Design review of a minibinder against an actinomycete SnoaL-like protein

The starting design was a 65-residue minibinder with two helices, set against a SnoaL-like domain-containing protein from Actinomycetes.

Starting design: MSKKEMKEELKMLSKALKVLEEAIDKTEKKVEEGDEDYEEILDDLDEIYWKAQIKYFAIEEELKQ

Target: MSTPPTTVLDRYVGLADRVVTDPAILETELANIFAPDATVDIAGTPVTGFPAILGFYRRFITMFADSRHLWQTTVDPDGTLRAEWAASFRTPDGRLGVVAGVETAELDEGGLIVSLVNTYTVPPSVRR

Here is the predicted structure of the unmutated complex.
Amino acid sequence: MSTPPTTVLDRYVGLADRVVTDPAILETELANIFAPDATVDIAGTPVTGFPAILGFYRRFITMFADSRHLWQTTVDPDGTLRAEWAASFRTPDGRLGVVAGVETAELDEGGLIVSLVNTYTVPPSVRR
Amino acid sequence: MSKKEMKEELKMLSKALKVLEEAIDKTEKKVEEGDEDYEEILDDLDEIYWKAQIKYFAIEEELKQ
């Protein structure tokens, strides 16, 4: 088996589908992904510090009943991680949607994400 | 942003989300009736609603700090 190492950003993106149907794992998994003083900026409004990041994601995942992500990561020479991602999702009222973007992550010395920024490349659209 | 400003922003976003939900519901009915001109409007409303929800959640958590 020949694969590149799984990065912390791969774990972050891969977590997204799991937490929608199993929110109980969110705190433990995010604590192994984010630095305590990290900042997350999903759509232009940053959230700073682990307690706020956890609270934000607890609310954010309520937007979905189900999701499925596809992604690819790259690592810059300075260690910055980049993921091009796309997802399908279902809203709690049953509508299907798609969305895509690019996430970048800066890491601390311990390999935890200290800065995560998402930029949408395909804005969310929802169909019946 | 001060705590007072954050509370005012949440009030505005709450009102906006309620209006967007109603507009989405009505626009969906137009699309269901076969009015394809409203499909692009529905897409735009969904995008605005999504971004407004994320902003609401983010400000809500920052206010707690």

The binder's second helix made most of the interface. Its W50, I54, F57 and A58 lay against a hydrophobic patch that included the target's I42, F56, F60, M63, F64 and F89. Acidic binder residues flanked this core: E28, on the first helix, paired with target R95 and R128, D46 with target R95, and E60 with target R59. All structures and binding effects described here were predicted by a model, and none was measured at the bench. Each new design was made from, and compared with, the best one so far, called the working design.

The first design combined the binder mutations E28K and K55H, and its predicted affinity was far lower. E28 had formed salt bridges with target R95 and R128, whereas lysine lost them and put a positive charge beside target R95. H55 kept the hydrogen bond to target T45 and also packed against it, while binder W50 lost its packing with target V99 and Y120. The charge reversal seems the likelier cause, although it was not tested alone.

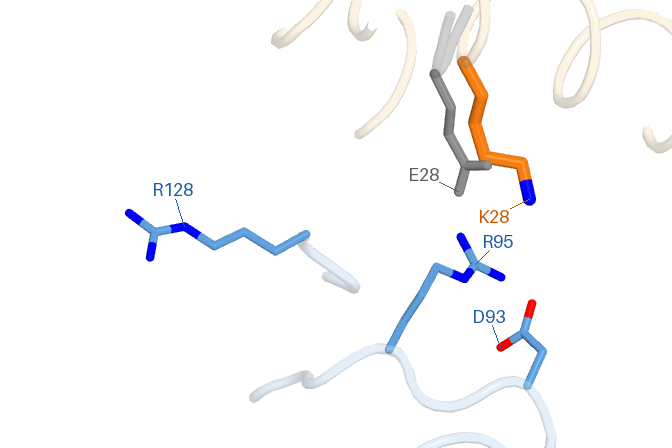
Binder mutation E28K near target D93, R95 and R128, with the old side chain in gray, the new one in orange and target residues in blue. These views use one predicted model apiece and draw its polar contacts as dashes; the text goes by what most predictions agree on, which may be fewer bonds.

K29D with E47L gave a higher predicted affinity than the starting design. K29 had made no lasting contact, but aspartate formed a salt bridge with target R128. Leucine at 47 kept the glutamate's contact with target P123 and extended it to target P124, whose ring offers a nonpolar surface. Nearby, binder L42 and D46 picked up target R127, and D46 hydrogen-bonded to the backbone of target V126, while binder Q65 lost its hydrogen bond to the backbone of target T48. Either mutation could have helped, and both entered the working design.

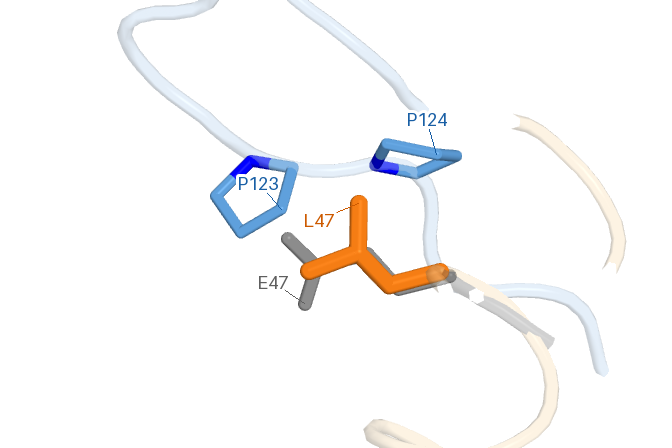
Binder mutation E47L beside target P123 and P124.

Next came D43T and W50F, for which predicted affinity was much lower. D43 had made a hydrogen bond to target S125 and a salt bridge to target R127, but threonine only grazed target P124 and S125. Binder D46 also lost its bridge to that arginine. Phenylalanine at 50 stayed in the hydrophobic patch, but the smaller ring no longer reached target F89 or V99 and had no NH to hydrogen-bond with target Y120. With losses at both positions, the blame could not be divided, and the design was dropped.

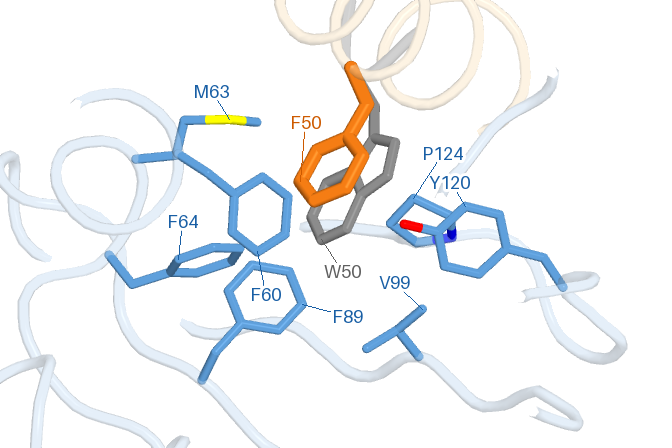
Binder mutation W50F among target F60, M63, F64, F89, V99, Y120 and P124.

With E32D, Q53W and E61A, predicted affinity was higher, and all three were carried forward. The contacts changed little. Binder position 32 still paired with target R128, position 53 still rested on target M63, and alanine at 61 still touched target A52 and F56. Tryptophan may cover the methionine better than glutamine did, and alanine may spare the cost of holding a charge against a nonpolar surface, but neither effect was isolated.

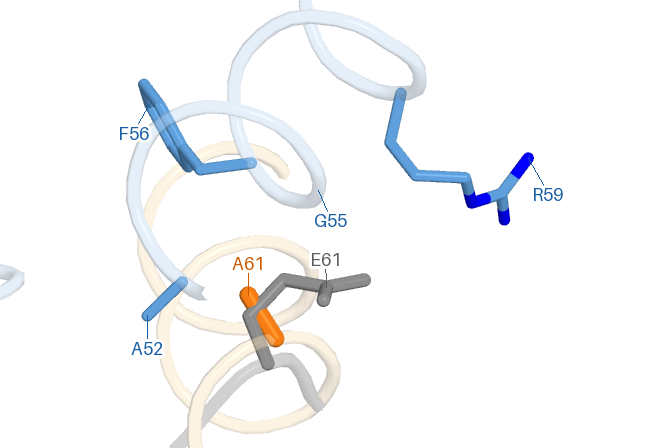
Binder mutation E61A with target A52, G55, F56 and R59.

A design carrying D32N, L47K and A61I had far lower predicted affinity and was set aside. It could not be placed reliably on the target, so only the old contacts offer clues. The mutations removed a charge that had paired with target R128, put a lysine where leucine had met target P123 and P124, and added a branched side chain where alanine had sat against target A52 and F56. Poorer charge matching and crowding are both plausible.

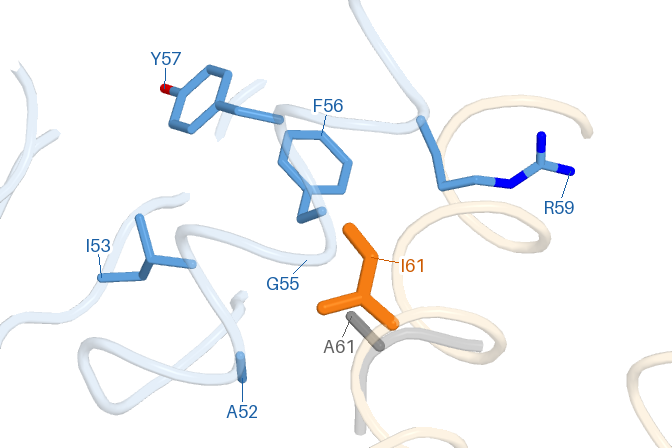
Binder mutation A61I, laid onto the earlier design's pose, with target A52, I53, G55, F56, Y57 and R59.

D32E, K55A and F57W together lowered predicted affinity. Glutamate at 32 did not hold the salt bridge to target R128, although it had in an earlier design. Alanine at 55 still touched target T45. Tryptophan at 57 kept target F56, R59 and F60 but lost target M63, as did binder W53, and binder L42 and D46 came away from target R127. The larger ring may have disturbed the seating of the helix. The working design stayed as it was.

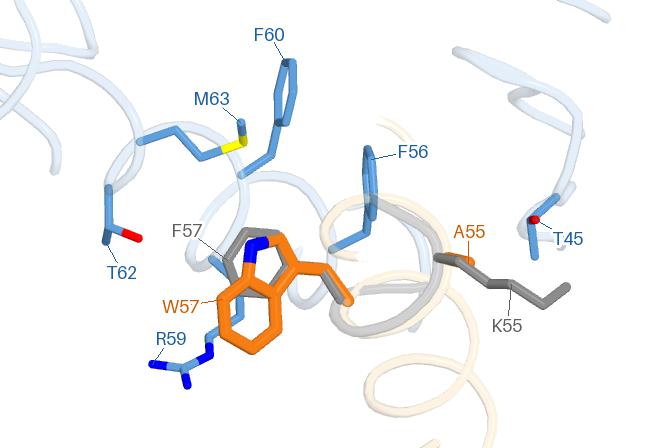
Binder mutations F57W and K55A with target T45, F56, R59, F60, T62 and M63.

When D25N was paired with D46R, predicted affinity came out far lower, and neither was kept. D25 had only brushed target R95 and R128, and asparagine made no stable contact. Arginine at 46 retained the packing and backbone hydrogen bond with target V126, but it gave up the salt bridge to target R127 and brought a positive charge close to target R95. Binder L42 and D43 also lost hold of target R127. Repulsion from this cluster of arginines is a reasonable explanation.

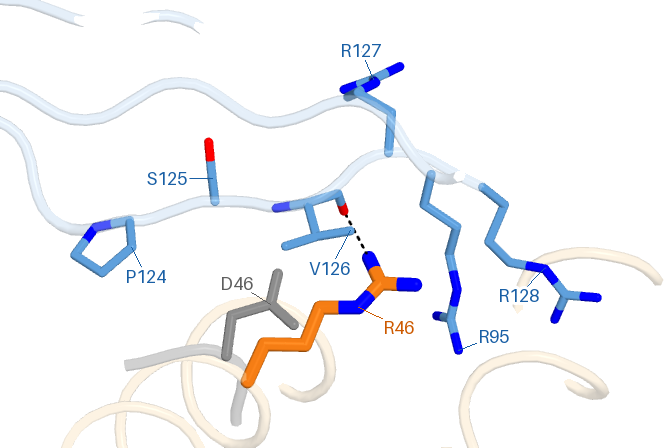
Binder mutation D46R near target R95 and the target stretch from P124 to R128.

The following design joined D46V to W50F, and predicted affinity was higher. Valine gave up the aspartate's salt bridge to target R127 and hydrogen bond to target V126, and packed against target S125 and V126. F50 lost target V99 and Y120 but kept target M63, F64, F89 and P124. These contacts do not readily explain a gain, though valine may be less costly to bury than aspartate. W50F had now appeared in designs with opposite outcomes, which suggests that the accompanying mutation mattered and that the tryptophan's hydrogen bond was dispensable. Both mutations joined the working design.

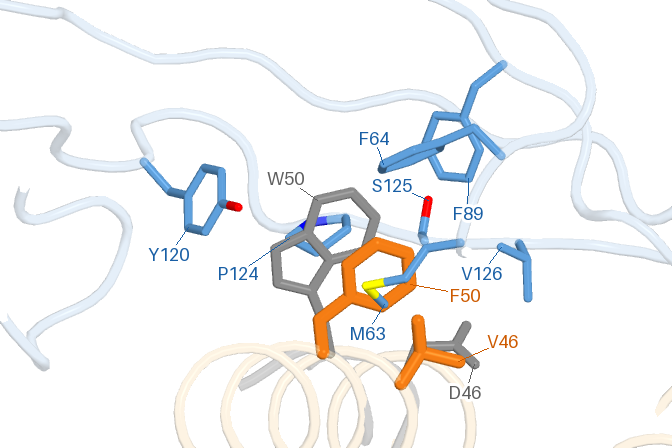
Binder mutations W50F and D46V with target M63, F64, F89, Y120, P124, S125 and V126.

E28W, V46D and E62M produced a lower predicted affinity and were not adopted. Tryptophan at 28 lay against target R127 and R128 but could not replace the glutamate's salt bridges to target R95 and R128, and binder D25 lost its own bridge to target R95. Aspartate at 46 exchanged the valine's packing for a hydrogen bond to the backbone of target V126. Binder position 62 stayed marginal with either side chain. New contacts from binder I54, K55 and Q65 apparently did not make up for these losses.

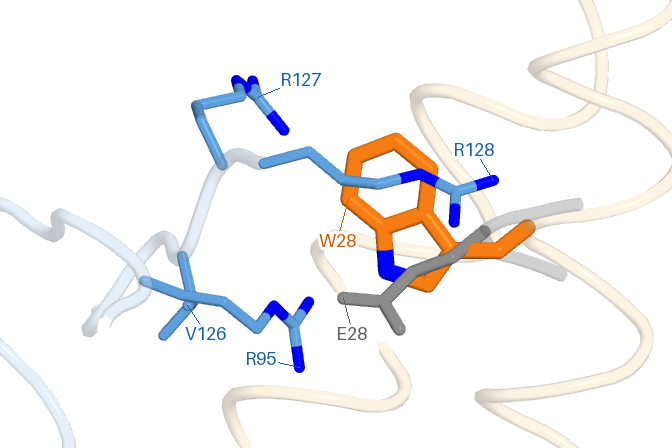
Binder mutation E28W with target R95, V126, R127 and R128.

For E28P, I54L and Q65F, predicted affinity was far lower than that of the working design. Proline still touched target R128 but lost the salt bridges of E28, and it tends to disrupt a helix. Leucine at 54 kept target A43, F56 and F60 but missed target I42, which isoleucine had reached. Phenylalanine at the binder's end added target P51 to its contact with target A52. That peripheral gain was probably outweighed by the changes at the arginines, in the core, or both.

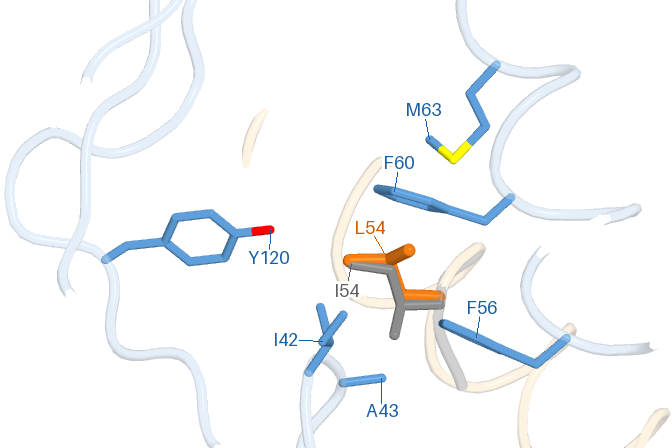
Binder mutation I54L among target I42, A43, F56, F60, M63 and Y120.

The pair D43N and I54G left predicted affinity much lower, with no dependable model of the complex. In the working design, D43 paired with target R127 and I54 filled the space among target I42, A43, F56 and F60. Asparagine has no charge to offer the arginine, while glycine removes the core side chain and makes a helix less stable. Either change could account for the result.

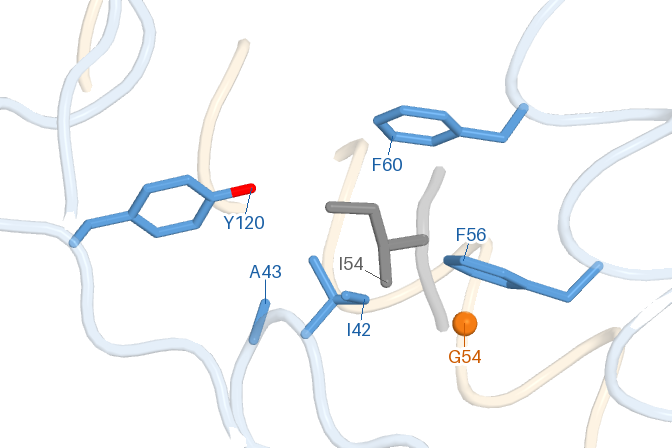
Binder mutation I54G with target I42, A43, F56, F60 and Y120.

D32N and E60D were tried together, and predicted affinity was far lower. Asparagine at 32 lost the salt bridge to target R128, and the neighboring bridge from binder D29 went with it. Aspartate at 60 still paired with target R59 but no longer packed against it as the longer glutamate had, and binder K64 now sat near that arginine. Binder K55 and A58 also lost packing. Chemically modest substitutions were costly here, perhaps because both charge and reach matter around these arginines.

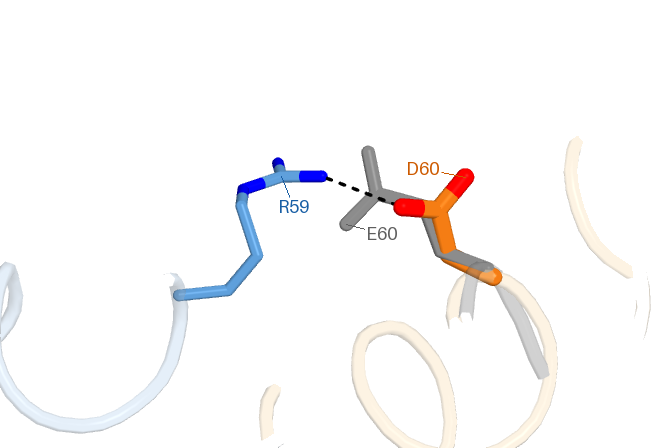
Binder mutation E60D beside target R59.

Combining D43I, F57V and E60P drove predicted affinity far lower. No trustworthy binding arrangement emerged, so the reasons are inferred from what was removed. D43 and E60 had formed salt bridges with target R127 and R59, respectively, and the F57 ring had spanned target F56, R59, F60 and M63. Valine is probably too small to cover that surface, and proline may have distorted the main binding helix.

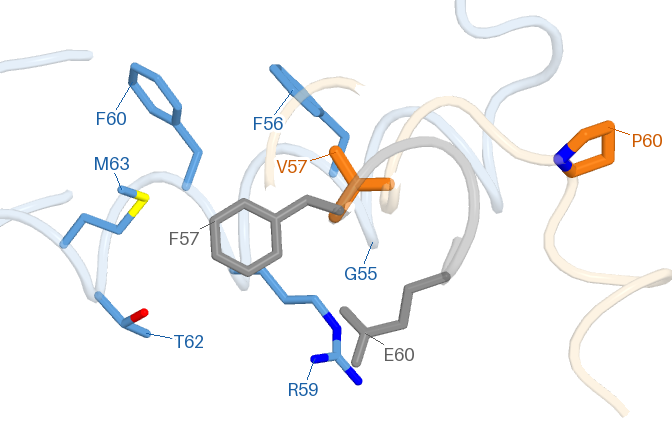
Binder mutations F57V and E60P with target G55, F56, R59, F60, T62 and M63.

After E22K and D37E, predicted affinity was essentially unchanged. Neither position had a lasting contact with the target before or after mutation, and the only loss was the packing of binder K55 against target T45. A charge reversal thus seemed tolerable away from the interface. With nothing gained, the working design was retained.

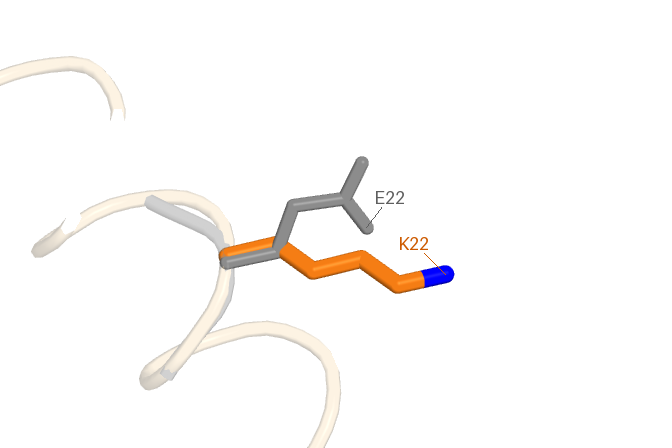
Binder mutation E22K, with no target residue close enough to be drawn.

E22K was then paired with L47D, and predicted affinity stayed about level, so neither was kept. K22 again remained clear of the target. Aspartate at 47 touched target P123 but lost the leucine's contact with target P124. Position 47 therefore appeared permissive, which hints that K29D mattered more than E47L in their earlier joint gain.

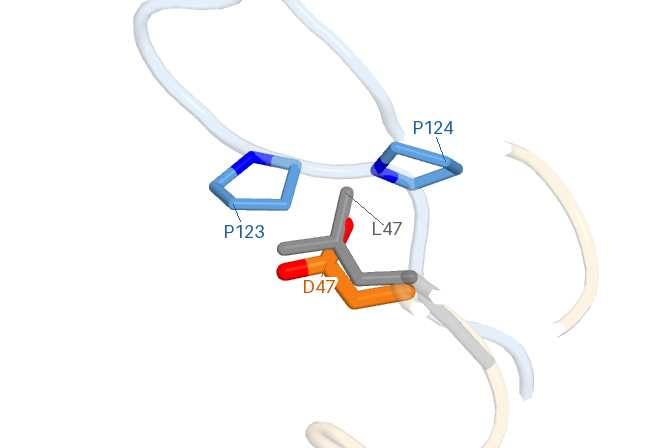
Binder mutation L47D beside target P123 and P124.

D29K and A61E restored two starting residues and gave a far lower predicted affinity. Lysine at 29 lost the salt bridge to target R128, as did binder D32. Glutamate at 61 touched target A52, G55 and F56, just as alanine did in the working design, but binder I54 lost target I42 and binder K55 lost target T45. The result fits a preference for an acid at 29 and a small neutral residue at 61, without separating the two.

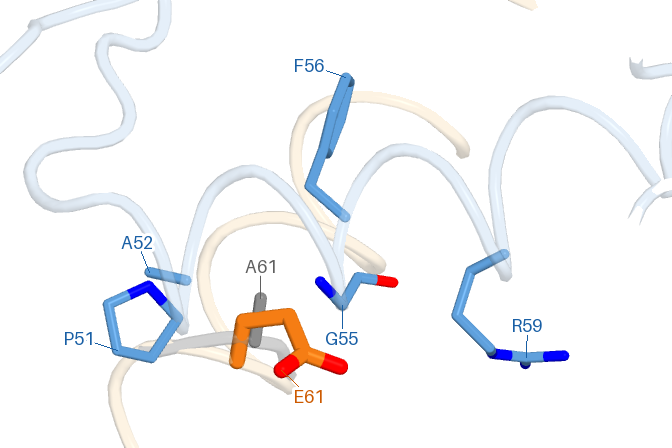
Binder mutation A61E with target P51, A52, G55, F56 and R59.

The best design overall was the one reached with D46V and W50F, which also carried K29D, E32D, E47L, Q53W and E61A. Its predicted affinity was far higher than that of the starting design, and its interface was modelled with confidence.

Final design: MSKKEMKEELKMLSKALKVLEEAIDKTEDKVDEGDEDYEEILDDLVLIYFKAWIKYFAIEAELKQ

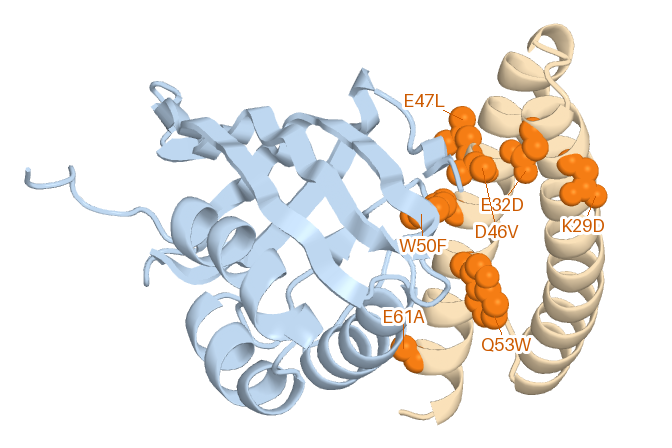
The whole final complex, with the target in pale blue, the binder in pale orange and side chains that differ from the start as orange spheres.

Against this target, the predictions favor a hydrophobic helix face flanked by acids. Binder F50, I54 and F57 carry the core against target F56, F60, M63, F64 and their neighbors, supported by binder W53 and the small A58 and A61. Position 50 can take phenylalanine or tryptophan, valine suits 46, and 47 accepts leucine or an acid. On the flanks, the favored binder residues are acids at 25, 28, 29 and 32 facing target R95 and R128, aspartate at 43 facing target R127, and glutamate at 60 facing target R59.

Because mutations always came in groups, the warnings are inferences. The predictions disfavored designs that put positive charge at binder positions 28, 29 or 46, removed the charge at 28, 32 or 43, changed the size or shape of the side chains at 54 or 57, replaced A61 with something larger, or introduced proline or glycine into the helices at the interface.